How do you grip a patch of protein made largely of loops, where small hydrophobic side chains and aromatic rings lie among exposed backbone groups and charges? A binder has to cover the greasy parts without stranding the polar ones away from water. That is the problem posed by this site on a DNA endonuclease from Jahgtovirus. Every structure and every verdict on binding here comes from calculation, with nothing measured.

The target sequence, possibly one domain of the protein: MSQVQTVKVYAEIKGFPNYSVAPDGEVFSINRGRPLKWYRGKGCERPHVTLFNNGVSSKLFVATLVAKAFVPNPKPNVYKYVRYKDGNSANNHWSNLEWCRNQTGSKYGKS

Our starting minibinder, 64 residues long: QEENRREQLAILQRMAAWLKAEGGSAKAKEQVREMFERIYRTNERFNGKEEAEAFEREYRKVMQ

Predicted starting complex, target first:
Amino acid sequence: MSQVQTVKVYAEIKGFPNYSVAPDGEVFSINRGRPLKWYRGKGCERPHVTLFNNGVSSKLFVATLVAKAFVPNPKPNVYKYVRYKDGNSANNHWSNLEWCRNQTGSKYGKS
Amino acid sequence: QEENRREQLAILQRMAAWLKAEGGSAKAKEQVREMFERIYRTNERFNGKEEAEAFEREYRKVMQ
């Protein structure tokens, strides 16, 4: 059998040339040849990954990486946050994400 | 490849609908072009030139 397998879409992550992001939130490490595990900080429902560039690490929300790659931002200078349409932070698929003006956190369940 | 292409088409259709809603402004077109290019380059790297060119053909159809 040739290398014909389900081919996955990825997009470049600006500033992090060793990594790519899929529409479902998978973040792939080119050097390791495999996806990164998501993690959550204490008291934070949103998953993160840690990406490296030139020996400097950055902790980035998976939802932000996906939205920057696959979700057009109508007002990039105003909409700086990403929200989950279904309220489920485990669902980081691009179709569940939208750009928004205000940070939404699990600590505040109201408008 | 078929599931990948369906996902690519869905992404492109979202971009096209958004461009229409924005009146096709130059700034909106530039954002969409940059998003397309980031996907095109990874498609070429991971999936080969033929797959990336198929993605570009769909991009051109949707942007008409």

The binder has three helices. The first lies against the target's Pro23, Phe70 and Trp94 and reaches Pro72 and Pro74. The second runs from Pro72 past Phe70 to the target's Tyr10, Ala11 and Glu12.

## Mutant 1: A54F

A54F leaves predicted binding about the same. Position 54 is on the binder's third helix, and neither alanine nor the much larger phenylalanine keeps in contact with the target. We stay with the starting design.

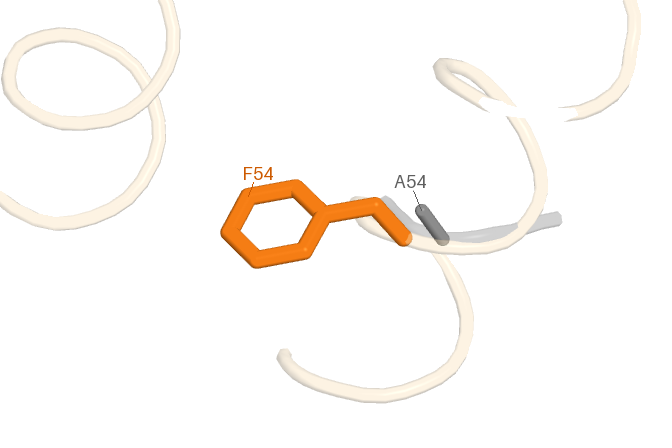
A54F, with no target residue near enough to draw; close-ups show the old side chain in gray, the new in orange and target residues in blue. Throughout, dashed lines are the polar contacts of just the one model drawn; the text follows the consensus of the predictions, so the two can differ.

## Mutant 2: W18L+M35Y

W18L+M35Y is predicted to destabilize the complex severely. In the starting design, Trp18 on helix 1 covers the target's Pro72 and Pro74, while Met35 on helix 2 lies against its Phe70, Val71 and Pro72. The mutant cannot be placed reliably, so we have no new contacts to read. A rigid tyrosine may not fit where flexible methionine does, but either mutation could be responsible.

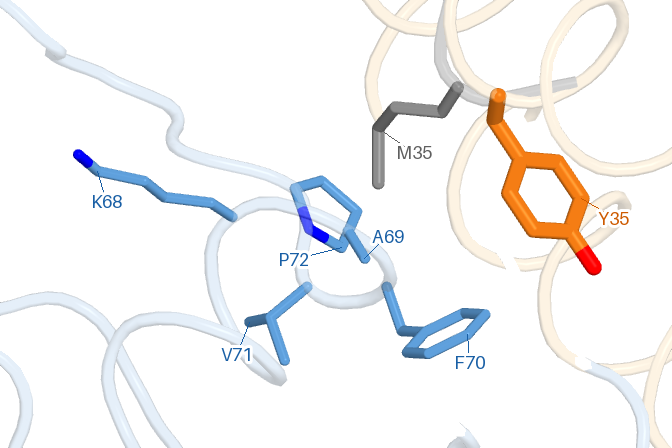
M35Y beside target residues Lys68 to Pro72.

## Mutant 3: F46M

With F46M, computed binding hardly moves. Near the end of helix 2, methionine touches the target's Tyr10 and Phe28 just as phenylalanine does. Apparently these rings can accept a nonaromatic partner. The starting design stays.

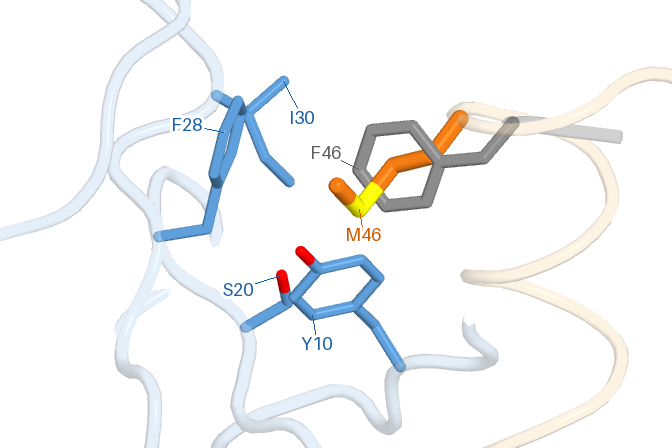
F46M with the target's Tyr10, Ser20, Phe28 and Ile30.

## Mutant 4: E7G+M35V

Computed binding drops sharply with E7G+M35V. The binder's Glu7 ordinarily touches the target's Pro23 and hydrogen-bonds to its His93 and Trp94. Glycine cannot supply those side-chain bonds and tends to loosen a helix, while valine lacks Met35's reach toward the target's Phe70. No trustworthy arrangement of the complex emerges, and we cannot divide the blame.

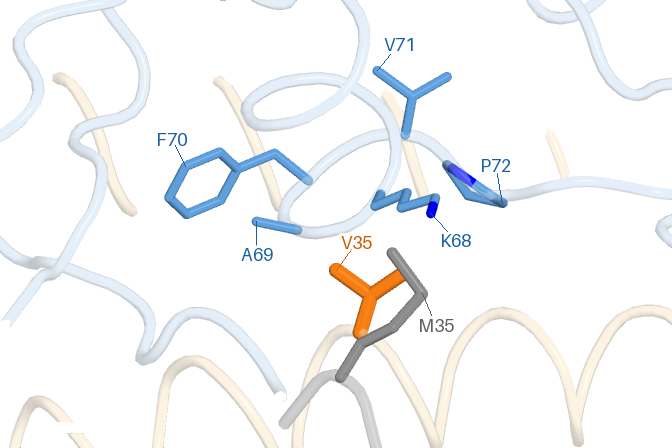
M35V beside target residues Lys68 to Pro72.

## Mutant 5: N4D+R38Q

N4D+R38Q is a much poorer predicted binder. On helix 1, Asp4 hydrogen-bonds to the backbone of the target's Val7, where Asn4 uses Val9. On helix 2, Gln38 keeps the backbone-to-backbone bond to the target's Glu12 but loses arginine's packing against it. Both mutations make the binder more negative, which may be unwelcome near that glutamate, though their effects are not separated.

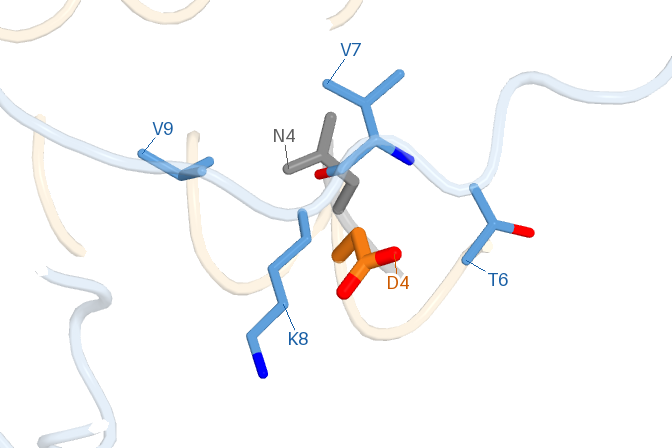
N4D with the target's Thr6, Val7, Lys8 and Val9.

## Mutant 6: W18Q

W18Q is predicted to stabilize the complex. Glutamine retains tryptophan's contacts with the target's Pro72 and Pro74. Elsewhere, the binder's Arg14 now reaches Pro72, and its Arg38 and Glu51 pick up target contacts, while Asn4 loses its bond to the target's Val9. Perhaps the bulky indole is more than this spot needs, and a smaller side chain lets its neighbors settle. We carry W18Q forward as the best design so far.

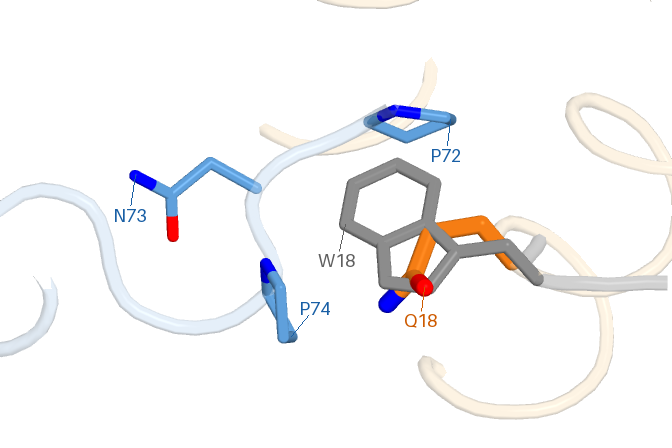
W18Q with the target's Pro72, Asn73 and Pro74.

## Mutant 7: F46M

On the Gln18 background, F46M makes no appreciable difference to predicted binding. Phe46 here touches the target's Ile30 as well as Tyr10 and Phe28, and methionine keeps only the aromatic pair. The Ile30 contact seems dispensable, and we retain Phe46.

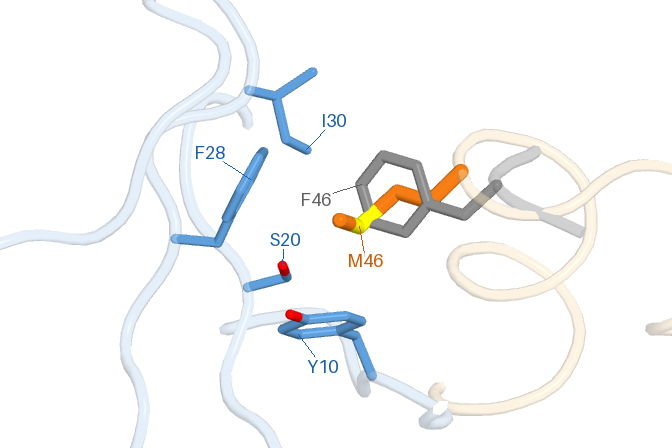
F46M near the target's Tyr10, Ser20, Phe28 and Ile30.

## Mutant 8: R5Q

R5Q is an equally good predicted binder, or nearly so. It removes a positive charge from helix 1, but neither arginine nor glutamine has a lasting contact with the target, which probably explains the indifference. Arg5 stays.

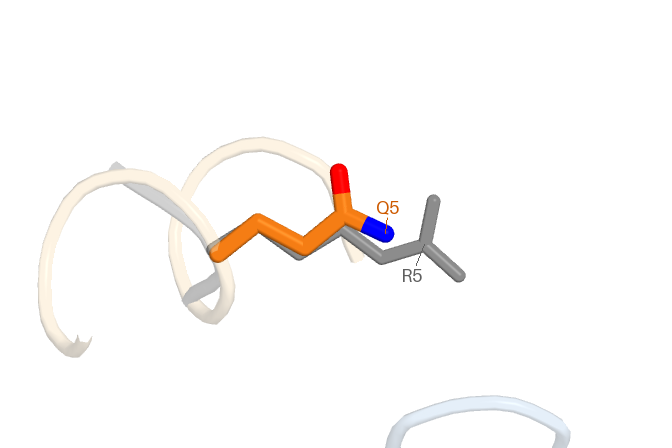
R5Q, with no target residue close enough to show.

## Mutant 9: Q18F+A54F

With Q18F+A54F, computed binding goes up. The binder's Phe18 touches the target's Asn73 in addition to Pro72 and Pro74, and its Thr42 gains a hydrogen bond to the backbone of the target's Ala11, although a few other contacts lapse. Phe54 remains clear of the target.

Aromatic faces stack well against proline rings, and phenylalanine may offer that benefit without tryptophan's bulk. Since A54F alone is neutral in the starting design, position 18 is the likelier source of the gain, but Q18F is not tested alone. Both mutations enter the best design so far.

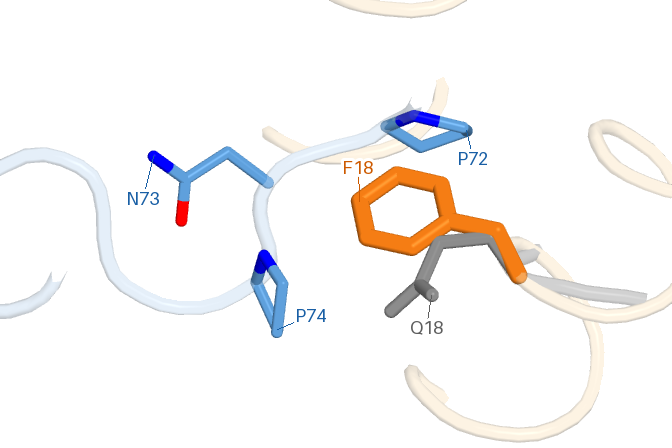
Q18F against the target's Pro72, Asn73 and Pro74.

## Mutant 10: I11Y+F18Q

I11Y+F18Q is a far poorer predicted binder. On helix 1, Tyr11 touches the target's Phe70 and Trp94, as isoleucine does, while Gln18 gives up the target's Asn73. The binder's Arg14 leaves Pro72 and bonds to the target's backbone at Trp94 and Leu97. Tyrosine may crowd its aromatic neighbors, but the reversal at position 18 could also contribute.

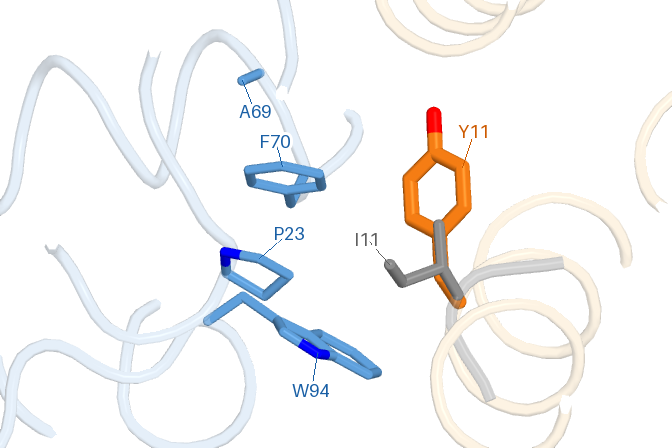
I11Y among the target's Pro23, Ala69, Phe70 and Trp94.

## Mutant 11: R6K+F46L

Predicted binding holds roughly steady with R6K+F46L. Position 6 on helix 1 makes no persistent target contact with either basic residue. Leu46 keeps the target's Tyr10 but loses Phe28, and the binder's Thr42 trades its backbone partners, Tyr10 and Ala11, for the target's Glu12. This end of the interface seems adaptable. Neither mutation is kept.

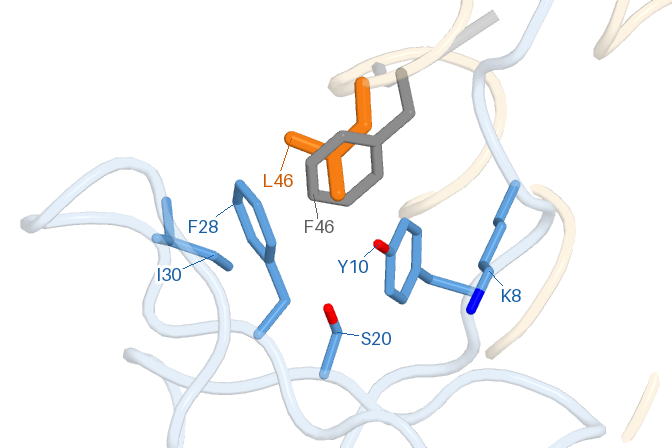
F46L near the target's Tyr10, Phe28 and Ile30.

## Mutant 12: R38D+N43W

R38D+N43W is predicted to destabilize the complex greatly. Asp38 keeps the backbone bond and forms a salt bridge with the target's Lys14, but it also puts negative charge beside the target's Glu12. Further along helix 2, Asn43 only grazes the target's Tyr10, whereas Trp43 presses against its Val9. Repulsion or crowding could be at fault; the new salt bridge does not rescue the pair.

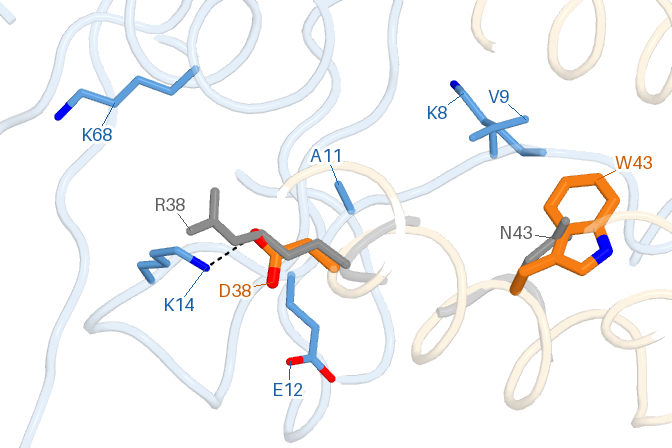
R38D+N43W with the target's Val9, Ala11, Glu12 and Lys14.

## Mutant 13: R38V

R38V alone sends computed binding steeply down. Arg38 lies against the target's Glu12 and shares a backbone hydrogen bond with it; valine loses both interactions and touches Ala11 instead. The whole binder shifts, with its Ile11 leaving the target's Phe70, its Gln31 leaving Pro72 and its Ile39 leaving Ala11. I infer that arginine helps hold the binder in register, a job for which a short, branched, uncharged side chain is poorly suited.

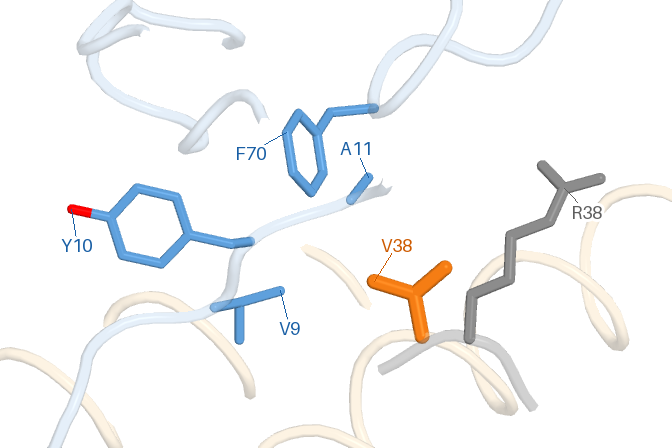
R38V, with the old binder laid onto the new pose, near the target's Val9, Tyr10, Ala11 and Phe70.

## Mutant 14: F46L

By itself, F46L leaves computed binding essentially level. Leucine again keeps the target's Tyr10 and lets go of Phe28, and the binder's Thr42 again moves its hydrogen bond to the target's Glu12. That rearrangement therefore does not need R6K. We keep Phe46.

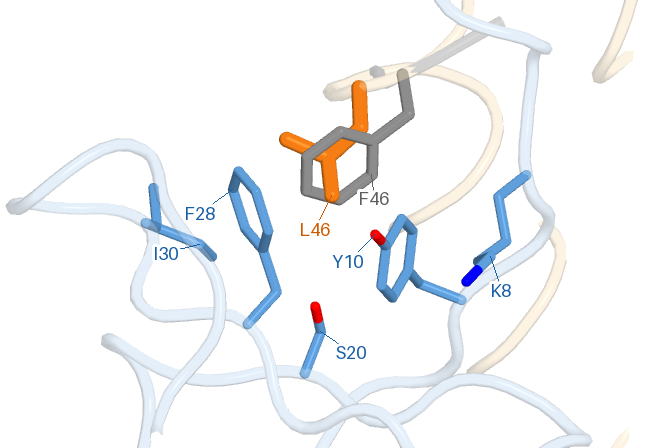
F46L beside the target's Tyr10, Phe28 and Ile30.

## Mutant 15: N4M

N4M neither stabilizes nor destabilizes the predicted complex noticeably. In the best design so far, Asn4 hydrogen-bonds to the backbone of the target's Val7. Methionine gives up that bond but still rests against Val7 and Lys8, so packing may be enough at this edge. Asn4 remains.

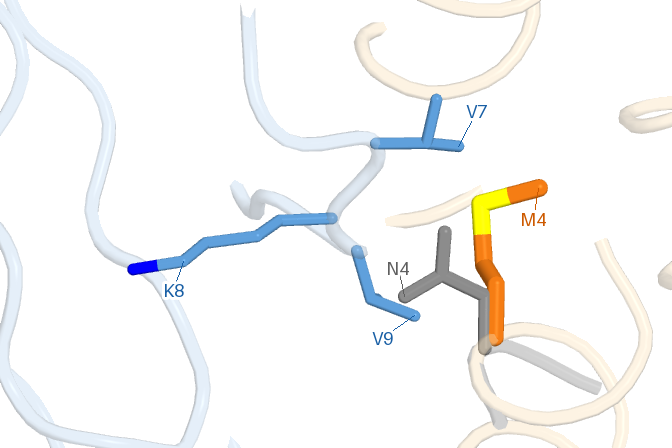
N4M with the target's Val7, Lys8 and Val9.

## Mutant 16: Q1Y+I39L

For Q1Y+I39L, computed binding falls a long way. At the binder's tip, Gln1 just brushes the target's Val7, and tyrosine finds no stable contact. On helix 2, Leu39 touches the target's Ala11 and Phe70, just like isoleucine, while the binder's Thr42 loses its bond to Ala11. These contacts do not explain so large a drop. Leucine's different branching may fit badly, but it is not tested alone.

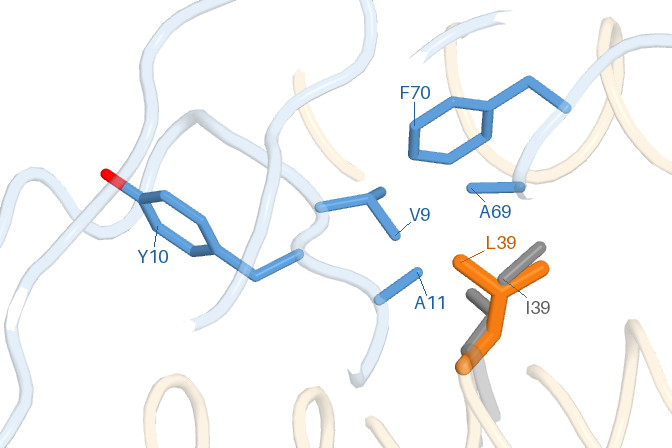
I39L near the target's Val9, Ala11 and Phe70.

## Mutant 17: R38K+I39Q

R38K+I39Q is a poorer predicted binder. Lys38 preserves arginine's charge and its contacts with the target's Glu12. Gln39 stays against the target's Phe70 and bonds to the backbone of Ala69, but loses Ala11. A polar amide in this hydrophobic spot is a plausible cost, although lysine may share responsibility.

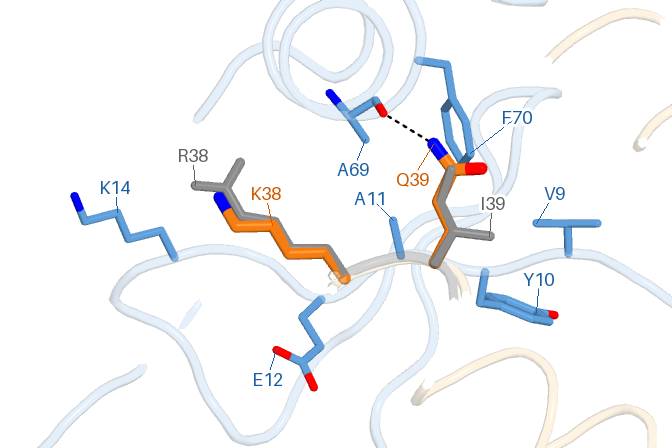
R38K+I39Q with the target's Ala11, Glu12, Ala69 and Phe70.

## Mutant 18: I11R+F46I

I11R+F46I is predicted to destabilize the complex heavily. Arg11 adds the target's Pro23 to isoleucine's partners, Phe70 and Trp94, while the binder's Glu7 loses Pro23. Ile46 keeps only the target's Tyr10, as leucine does without penalty. I therefore suspect the long, charged arginine in a hydrophobic recess, though isoleucine at 46 has no separate test.

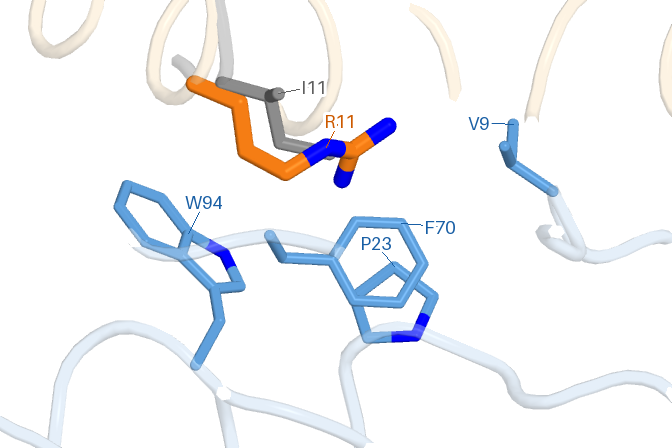
I11R among the target's Val9, Pro23, Phe70 and Trp94.

## What the target asks of a binder

The best design overall is mutant 9, a better predicted binder than the starting design, from which it differs by W18F+A54F. Its modelled interface is a confident one.

Its sequence: QEENRREQLAILQRMAAFLKAEGGSAKAKEQVREMFERIYRTNERFNGKEEAEFFEREYRKVMQ

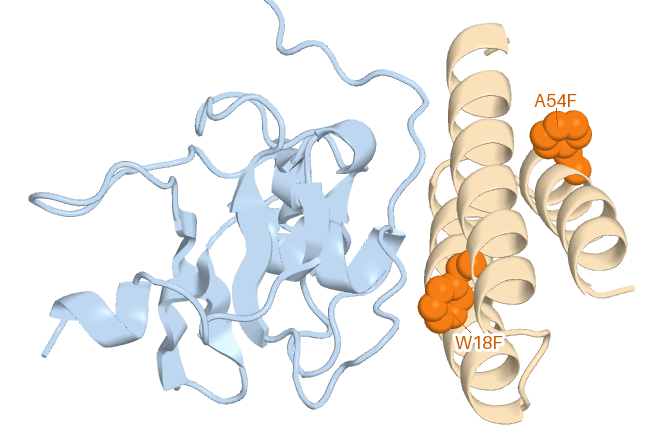
The final complex, with the target in pale blue, the binder in pale orange and the side chains that differ from the start as orange spheres.

The predictions favor a hydrophobic center of binder residues Ile11, Met35 and Ile39 around the target's Phe70, with Ile11 also meeting Trp94. Every mutant that alters one of them fares worse, though always with a second mutation present. Over the target's proline loop, phenylalanine at binder position 18, accompanied by Phe54, does best, and even glutamine beats tryptophan.

Around that center, the models favor long, positive Arg38 beside the target's Glu12, the position with the clearest single-mutation evidence against replacement. They also retain the binder's Arg41 salt bridge to Glu12, its Glu7 hydrogen bonds to His93 and Trp94, and its Thr42 bonds to the target's backbone, none of them tested in isolation. Binder position 46 accepts phenylalanine, methionine or leucine against the target's Tyr10, and position 4 accepts asparagine or methionine.

What the predictions advise against is valine at 38 and, more tentatively, an acid there, glycine at 7, or a change of shape or polarity at 11, 35 and 39.